Q: The target is the archaeal UPF0147 protein DRO07_01565: MDEKIKKELKEALEIMQEIIDDRAVPRNIRKVVSDALEKINKGKPTTVDCSMAIYLLDDISNDINMPAYTRTSIWTAISRLESVKEHIKELE

The starting binder is a nanobody: EVQLVESGGGVVQPGGSLRLSCAASGFTLRLYSMAWYRQAAGIERELIASIEIFGDLKYVDSVKGRFTISRDNSENTMYLQMNSLRAEDTGLYYCARLRIASGTALYWGQGTLVTVSS

Here is the predicted structure of the unmutated complex.
């Protein structure tokens, strides 16, 4: 895996792992974030994998039970994954 | 709660083999960077093997070719296969869950003792 893509993925994954470990975040949100992380935590994630993770994160971004700081973190993770998608496309 | 429980330590002769297990609970092991550390008497724990979040395997030079780290996602368990054991491999072996960015250990098990002697 390209080192620049790997670095950006690690940044997104760390944000998601912090949400998953945050006991103030409702369980349903933590579960969806865990599912999104699973789509991209592999040796060679594709643009489809990134799109699936983004879809899952975007789907919960409107949940009113989410802490405000968690919503910000989700948008940051989405932004990182969009950048990863573009960089993968540039190498194809 | 996050828990890590090591097992499989014991006494073995030089040249022998052991397989250590690290059973995880409270989290899905496959989604995190995981590592094995060892601690000989009177010195700091040293990282000896890790599985990084994207599946990359890393080993320190002293164990390369002799130790193999692996995991079984269905059992939520990480393993360390130790072959061609030497006296200097004697020590307390710990598993750990690592932070992705810094690679520092965040959660530890209690350790399992490995003794290599005649």
């Amino acid at each position: 895996m390209d080192e620049k893509i790997k670095k950006e993925l690690k940044e997104a994954l760390e944000i998601m792992q912090e949400i998953i470990d945050d006991r103030a975040v409702p369980r349903n949100i933590r579960k969806v974030v865990s599912d999104a992380l699973e789509k991209i935590n592999k040796g060679k994630p594709t643009t489809v994998d990134c799109s699936m993770a983004i879809y899952l994160l975007d789907d919960i971004s409107n949940d009113i039970n989410m802490p405000a700081y968690t919503r910000t973190s989700i948008w940051t993770a989405i932004s990182r994954l969009e950048s990863v998608k573009e960089h993968i496309k540039e190498l194809e | 709660e996050v828990q890590l429980v090591e097992s499989g330590g014991g006494v073995v002769q030089p040249g022998g083999s052991l397989r250590l297990s690290c059973a995880a609970s409270g989290f899905t092991l496959r989604l995190y960077s995981m590592a094995w550390y060892r601690q000989a008497a009177g010195i700091e724990r040293e990282l000896i093997a890790s599985i990084e979040i994207f599946g990359d395997l890393k080993y320190v030079d002293s164990v390369k070719g002799r130790f193999t780290i692996s995991r079984d996602n269905s059992e939520n368990t990480m393993y360390l296969q130790m072959n061609s054991l030497r006296a200097e491999d004697t020590g307390l072996y710990y598993c750990a869950r690592l932070r992705i960015a810094s690679g520092t250990a965040l959660y530890w098990g209690q350790g399992t003792l490995v003794t290599v002697s005649s």

Where do they meet?

A: On a mostly helical surface. Numbering each chain sequentially, without an antibody scheme, binder L31, I53, F54 and I100 cover a patch around target L9, L13 and L37, while binder Y32 hydrogen-bonds to target D21. Binder E1, R30, D56 and R97 form salt bridges with target R23, E38, K6 and D21, respectively. All structures and binding effects here are predictions, not experimental findings.

Q: The start is our first incumbent, the design to beat. Verdict on I100Y?

A: Detrimental, as modelled. In CDR3, I100 lies against target K10, L13, E14 and Q17. The tyrosine design has no reliable placement, but its ring may be too bulky here.

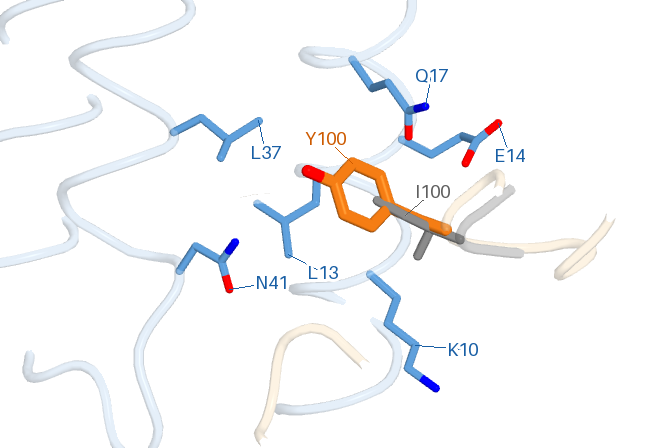
I100Y beside target K10, L13, E14 and Q17, with the old side chain gray, the new one orange and target residues blue. The close-ups each come from a single predicted structure, whose polar contacts are dashed; the text goes by what most predictions agree on, which may be fewer bonds.

Q: Do I53T and F54D together weaken or strengthen binding?

A: They greatly weaken predicted binding. Both original CDR2 residues touch target L13 and N41, and F54 also reaches M1, K6, L9 and K10. The new contacts are uncertain. Losing hydrophobic cover is a plausible cause, though neither swap can be singled out.

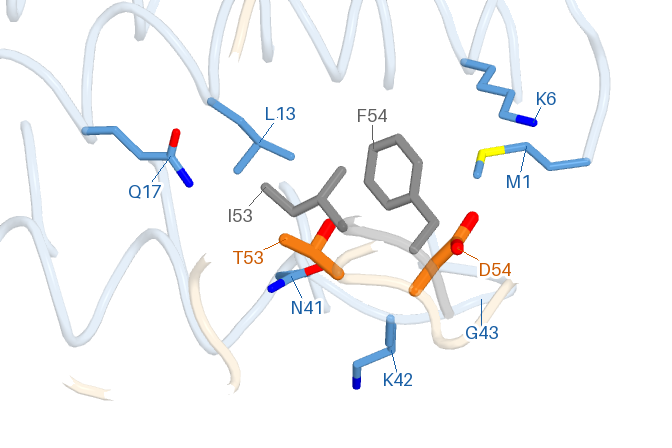
I53T and F54D, overlaid on the incumbent's pose, near target M1, K6, L13 and N41.

Q: Does R97Y with I100E tend to improve or spoil binding?

A: It is predicted to spoil it badly, leaving no dependable pose. These CDR3 swaps remove the charge that pairs with target D21 and put an acid near target L13 and E14. Either could hurt.

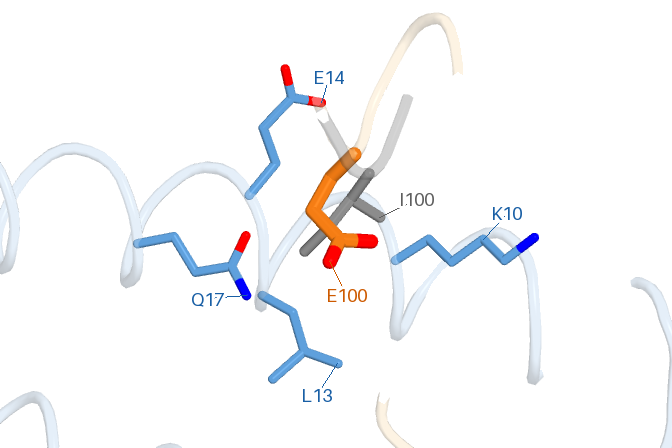
I100E, superimposed on the incumbent's pose, with target K10, L13, E14 and Q17.

Q: Suppose F54V were introduced. What would happen?

A: Probably little change in predicted binding, so the incumbent stays. Valine trades the ring's broad contacts for packing against target L9 and a backbone hydrogen bond to N41. Binder E1 also loses its salt bridge to target R23. A smaller hydrophobic side chain apparently suffices.

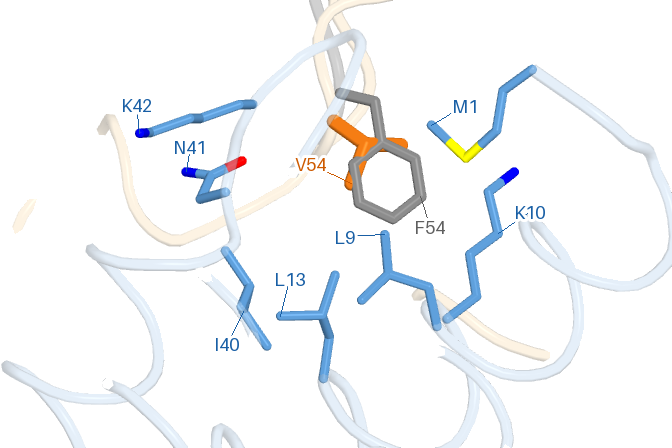
F54V among target M1, L9, L13 and N41.

Q: Tell me whether F54S affects binding.

A: It seems to: computed binding weakens sharply, and the binder cannot be placed with confidence. Since valine is tolerated, serine is probably too small or too polar to cover the patch around target L9.

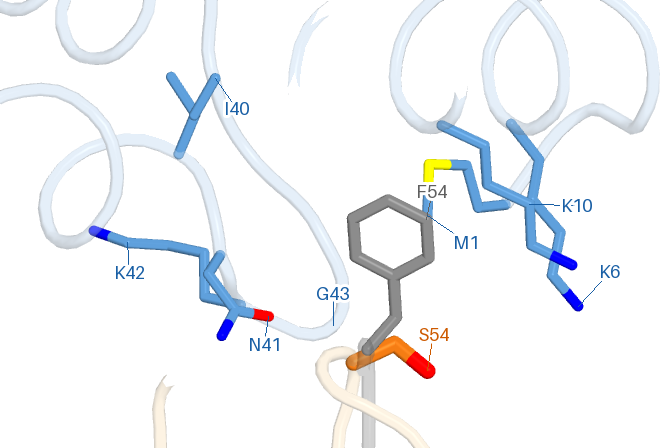
F54S, laid onto the incumbent's pose, near target M1, K6, K10 and N41.

Q: Verdict on F54K plus A101H?

A: Strongly detrimental in the prediction, with the new geometry unresolved. Lysine would bring positive charge to where F54 meets target K6 and K10. In CDR3, A101 only grazes target E14, but histidine may share the blame.

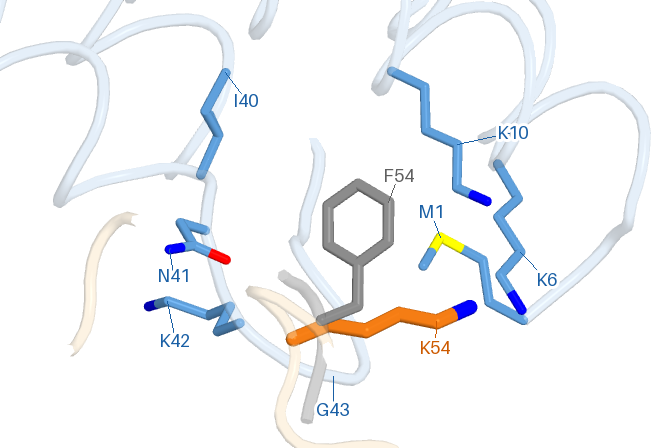
F54K, overlaid on the incumbent's pose, near target K6, K10, N41 and K42.

Q: Does I53Q weaken or strengthen binding?

A: It weakens modelled binding severely. Isoleucine rests on target L13 and N41, and its backbone hydrogen-bonds to N41. Glutamine yields no trustworthy pose; its polar amide probably suits the leucine surface poorly.

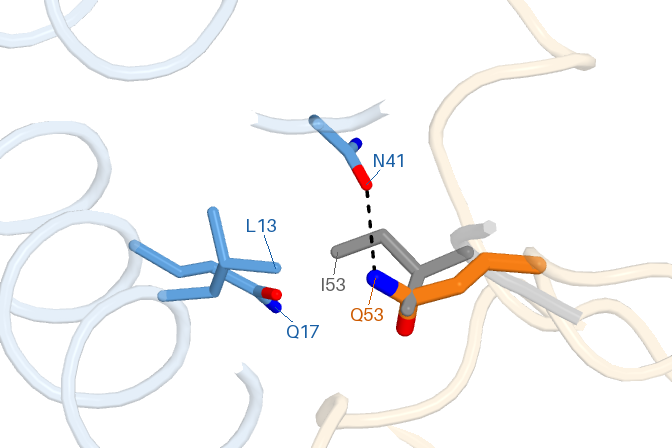
I53Q beside target L13, Q17 and N41.

Q: Is L31H likely to improve or spoil binding?

A: It is expected to spoil it. In CDR1, L31 nestles against target L37 and E38, with a backbone hydrogen bond to Q17. Histidine's contacts are unclear, but a rigid, polar ring may match L37 less well.

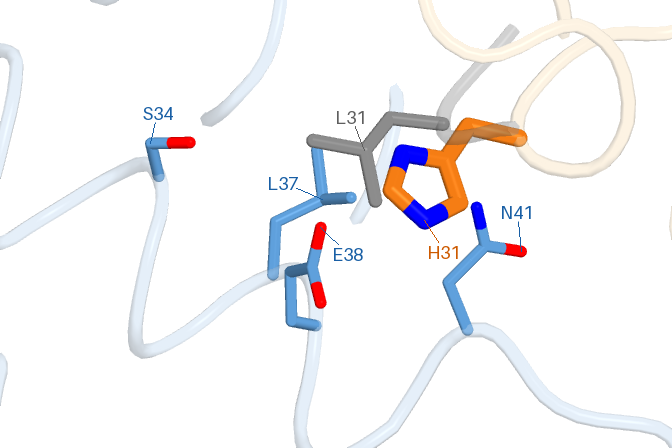
L31H near target S34, L37, E38 and N41.

Q: Suppose the binder carried D56T. What then?

A: Predicted binding would weaken. D56 in CDR2 forms a salt bridge with target K6. The new pose is uncertain, but neutral threonine cannot supply that charge, which may explain the loss.

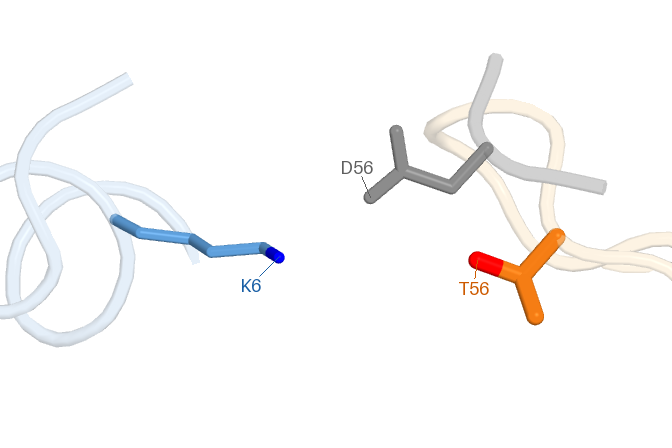
D56T with target K6.

Q: Tell me whether I100V makes a difference.

A: It seems to: predicted binding improves, and this design becomes the incumbent. Valine keeps the contact with target E14 but gives up K10, L13 and Q17, while binder F54 gains target K42. With tyrosine faring worse, a smaller side chain may let the loops settle better, though the contacts alone don't establish that.

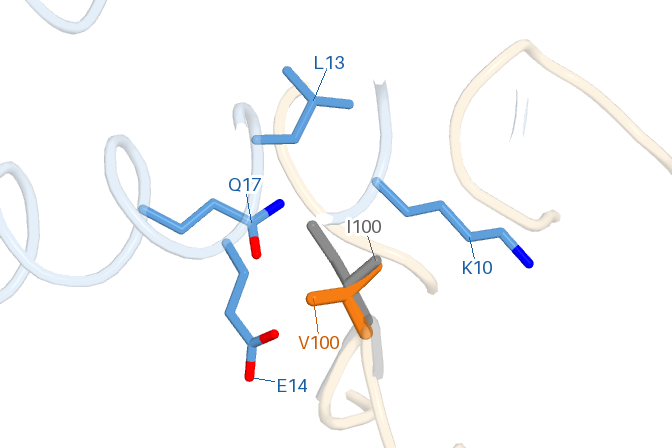
I100V beside target K10, L13, E14 and Q17.

Q: Verdict on adding L31V and F54Q?

A: Highly detrimental, as computed, with no convincing pose. Valine shortens the side chain reaching target L37 and E38, and glutamine puts a polar group by target L9 and L13. That echoes F54S, but the two effects cannot be separated.

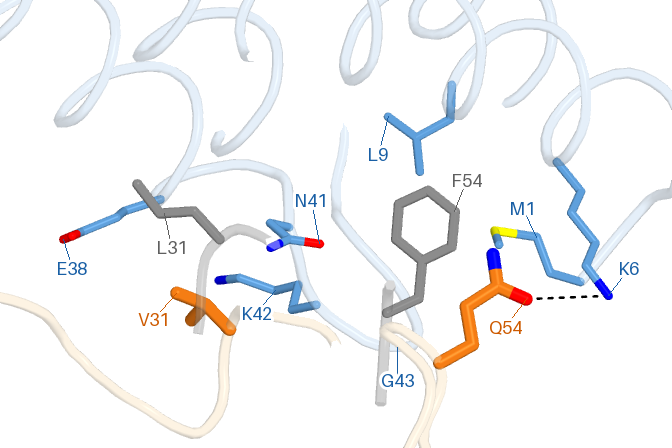
L31V and F54Q with target M1, K6, L9, E38 and N41.

Q: Does R30G weaken or strengthen binding?

A: It weakens predicted binding drastically, and the placement becomes unreliable. In the incumbent, this CDR1 arginine holds target N41 through a backbone hydrogen bond, which glycine could also make, so the contacts don't explain the drop. Glycine may loosen the loop, and it rules out the starting design's salt bridge to target E38.

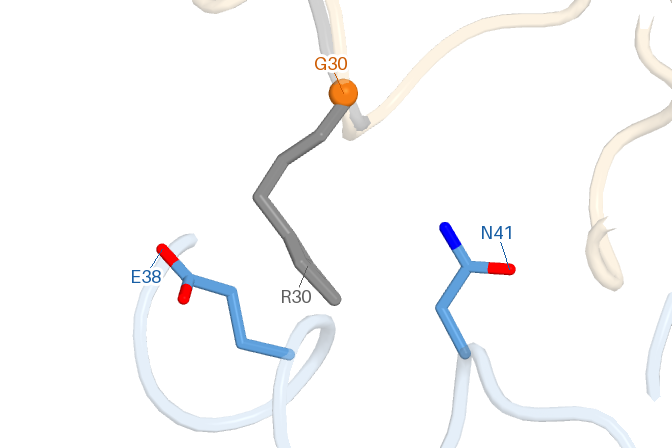
R30G, superimposed on the incumbent's pose, near target E38 and N41.

Q: Do G26E and D56E together tend to improve or spoil binding?

A: They are predicted to improve it, and both carry forward. In CDR1, G26 has no stable contact, whereas E26 makes a salt bridge and a backbone hydrogen bond with target R23. Binder E56 preserves the bridge to target K6 with a longer reach. Either swap, or both, could account for the gain.

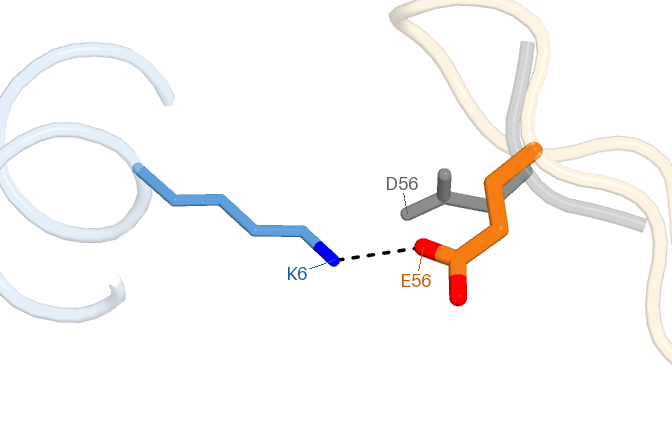
D56E with target K6.

Q: Suppose A101L were added. What would happen?

A: Modelled binding would improve, making this the incumbent. Where alanine merely brushes target E14, leucine lies along K10, E11 and E14 and makes a backbone hydrogen bond to E14. The carbon stems of those charged residues probably offer useful packing surface.

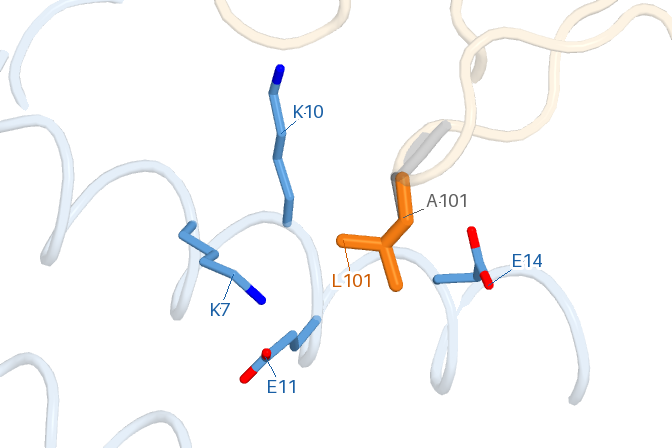
A101L beside target K7, K10, E11 and E14.

Q: Tell me whether L101T affects binding.

A: It appears to: computed binding improves, and threonine is kept. It retains leucine's packing partners and hydrogen-bonds to target E14. Binder F54 also picks up contact with target K6, and binder R99 with target E14. A side chain bearing both a methyl and a hydroxyl plausibly suits this charged stretch.

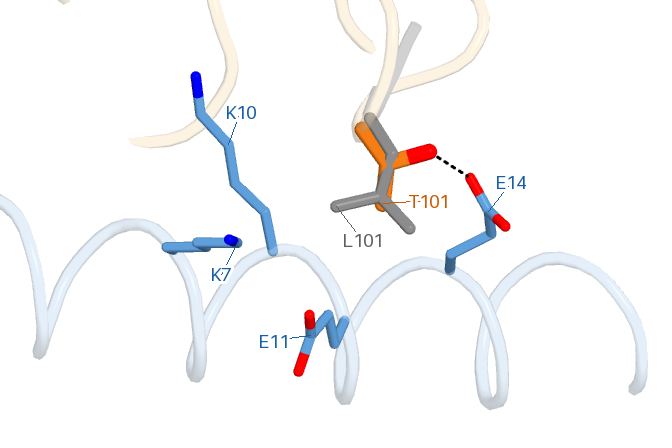
L101T beside target K7, K10, E11 and E14.

Q: Verdict on L31T?

A: Detrimental in the prediction, so leucine stays. Threonine keeps the backbone hydrogen bond to target Q17 and the contact with L37, but no longer reaches E38. Alongside L31H, this suggests that leucine's length and hydrophobicity both matter.

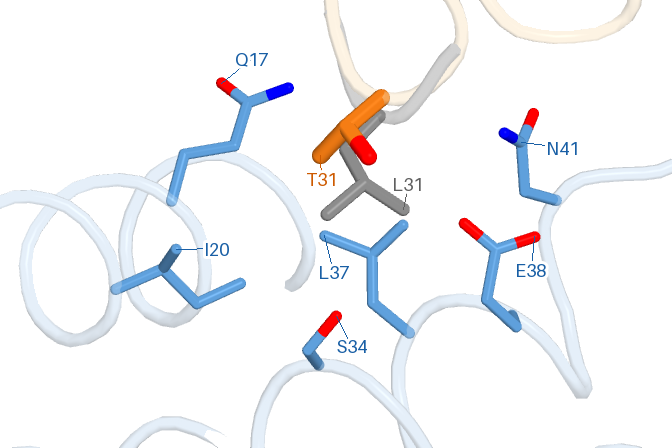
L31T among target Q17, S34, L37 and E38.

Q: Which design is best overall?

A: The one carrying G26E, D56E, I100V and A101T relative to the start. It is predicted to bind far better, with a confidently modelled interface: EVQLVESGGGVVQPGGSLRLSCAASEFTLRLYSMAWYRQAAGIERELIASIEIFGELKYVDSVKGRFTISRDNSENTMYLQMNSLRAEDTGLYYCARLRVTSGTALYWGQGTLVTVSS

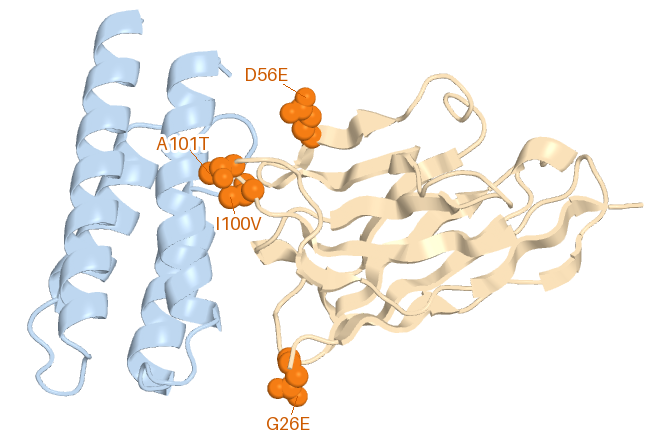
The whole final complex, with the target pale blue, the binder pale orange and side chains that differ from the start as orange spheres.

Q: What does this target want from a binder?

A: The predictions favor a hydrophobic center: binder L31 against target L37, I53 against target L13, and phenylalanine at 54 over target L9, where valine does about as well. In CDR3, they favor compact valine at 100 and hydrogen-bonding threonine at 101, both against target K10 and E14.

Around that center they favor complementary polar groups: acids at binder 26 and 56 near target R23 and K6, arginines at 30, 97 and 99 facing target E38, D21 and E14, and binder Y32 bonding to target D21. Not all are tested individually, and E26 keeps only its backbone bond in the final model.

They disfavor polar or charged replacements at binder 53 and 54, histidine or threonine at 31, a bulky ring at 100, glycine at 30, and loss of the acid at 56.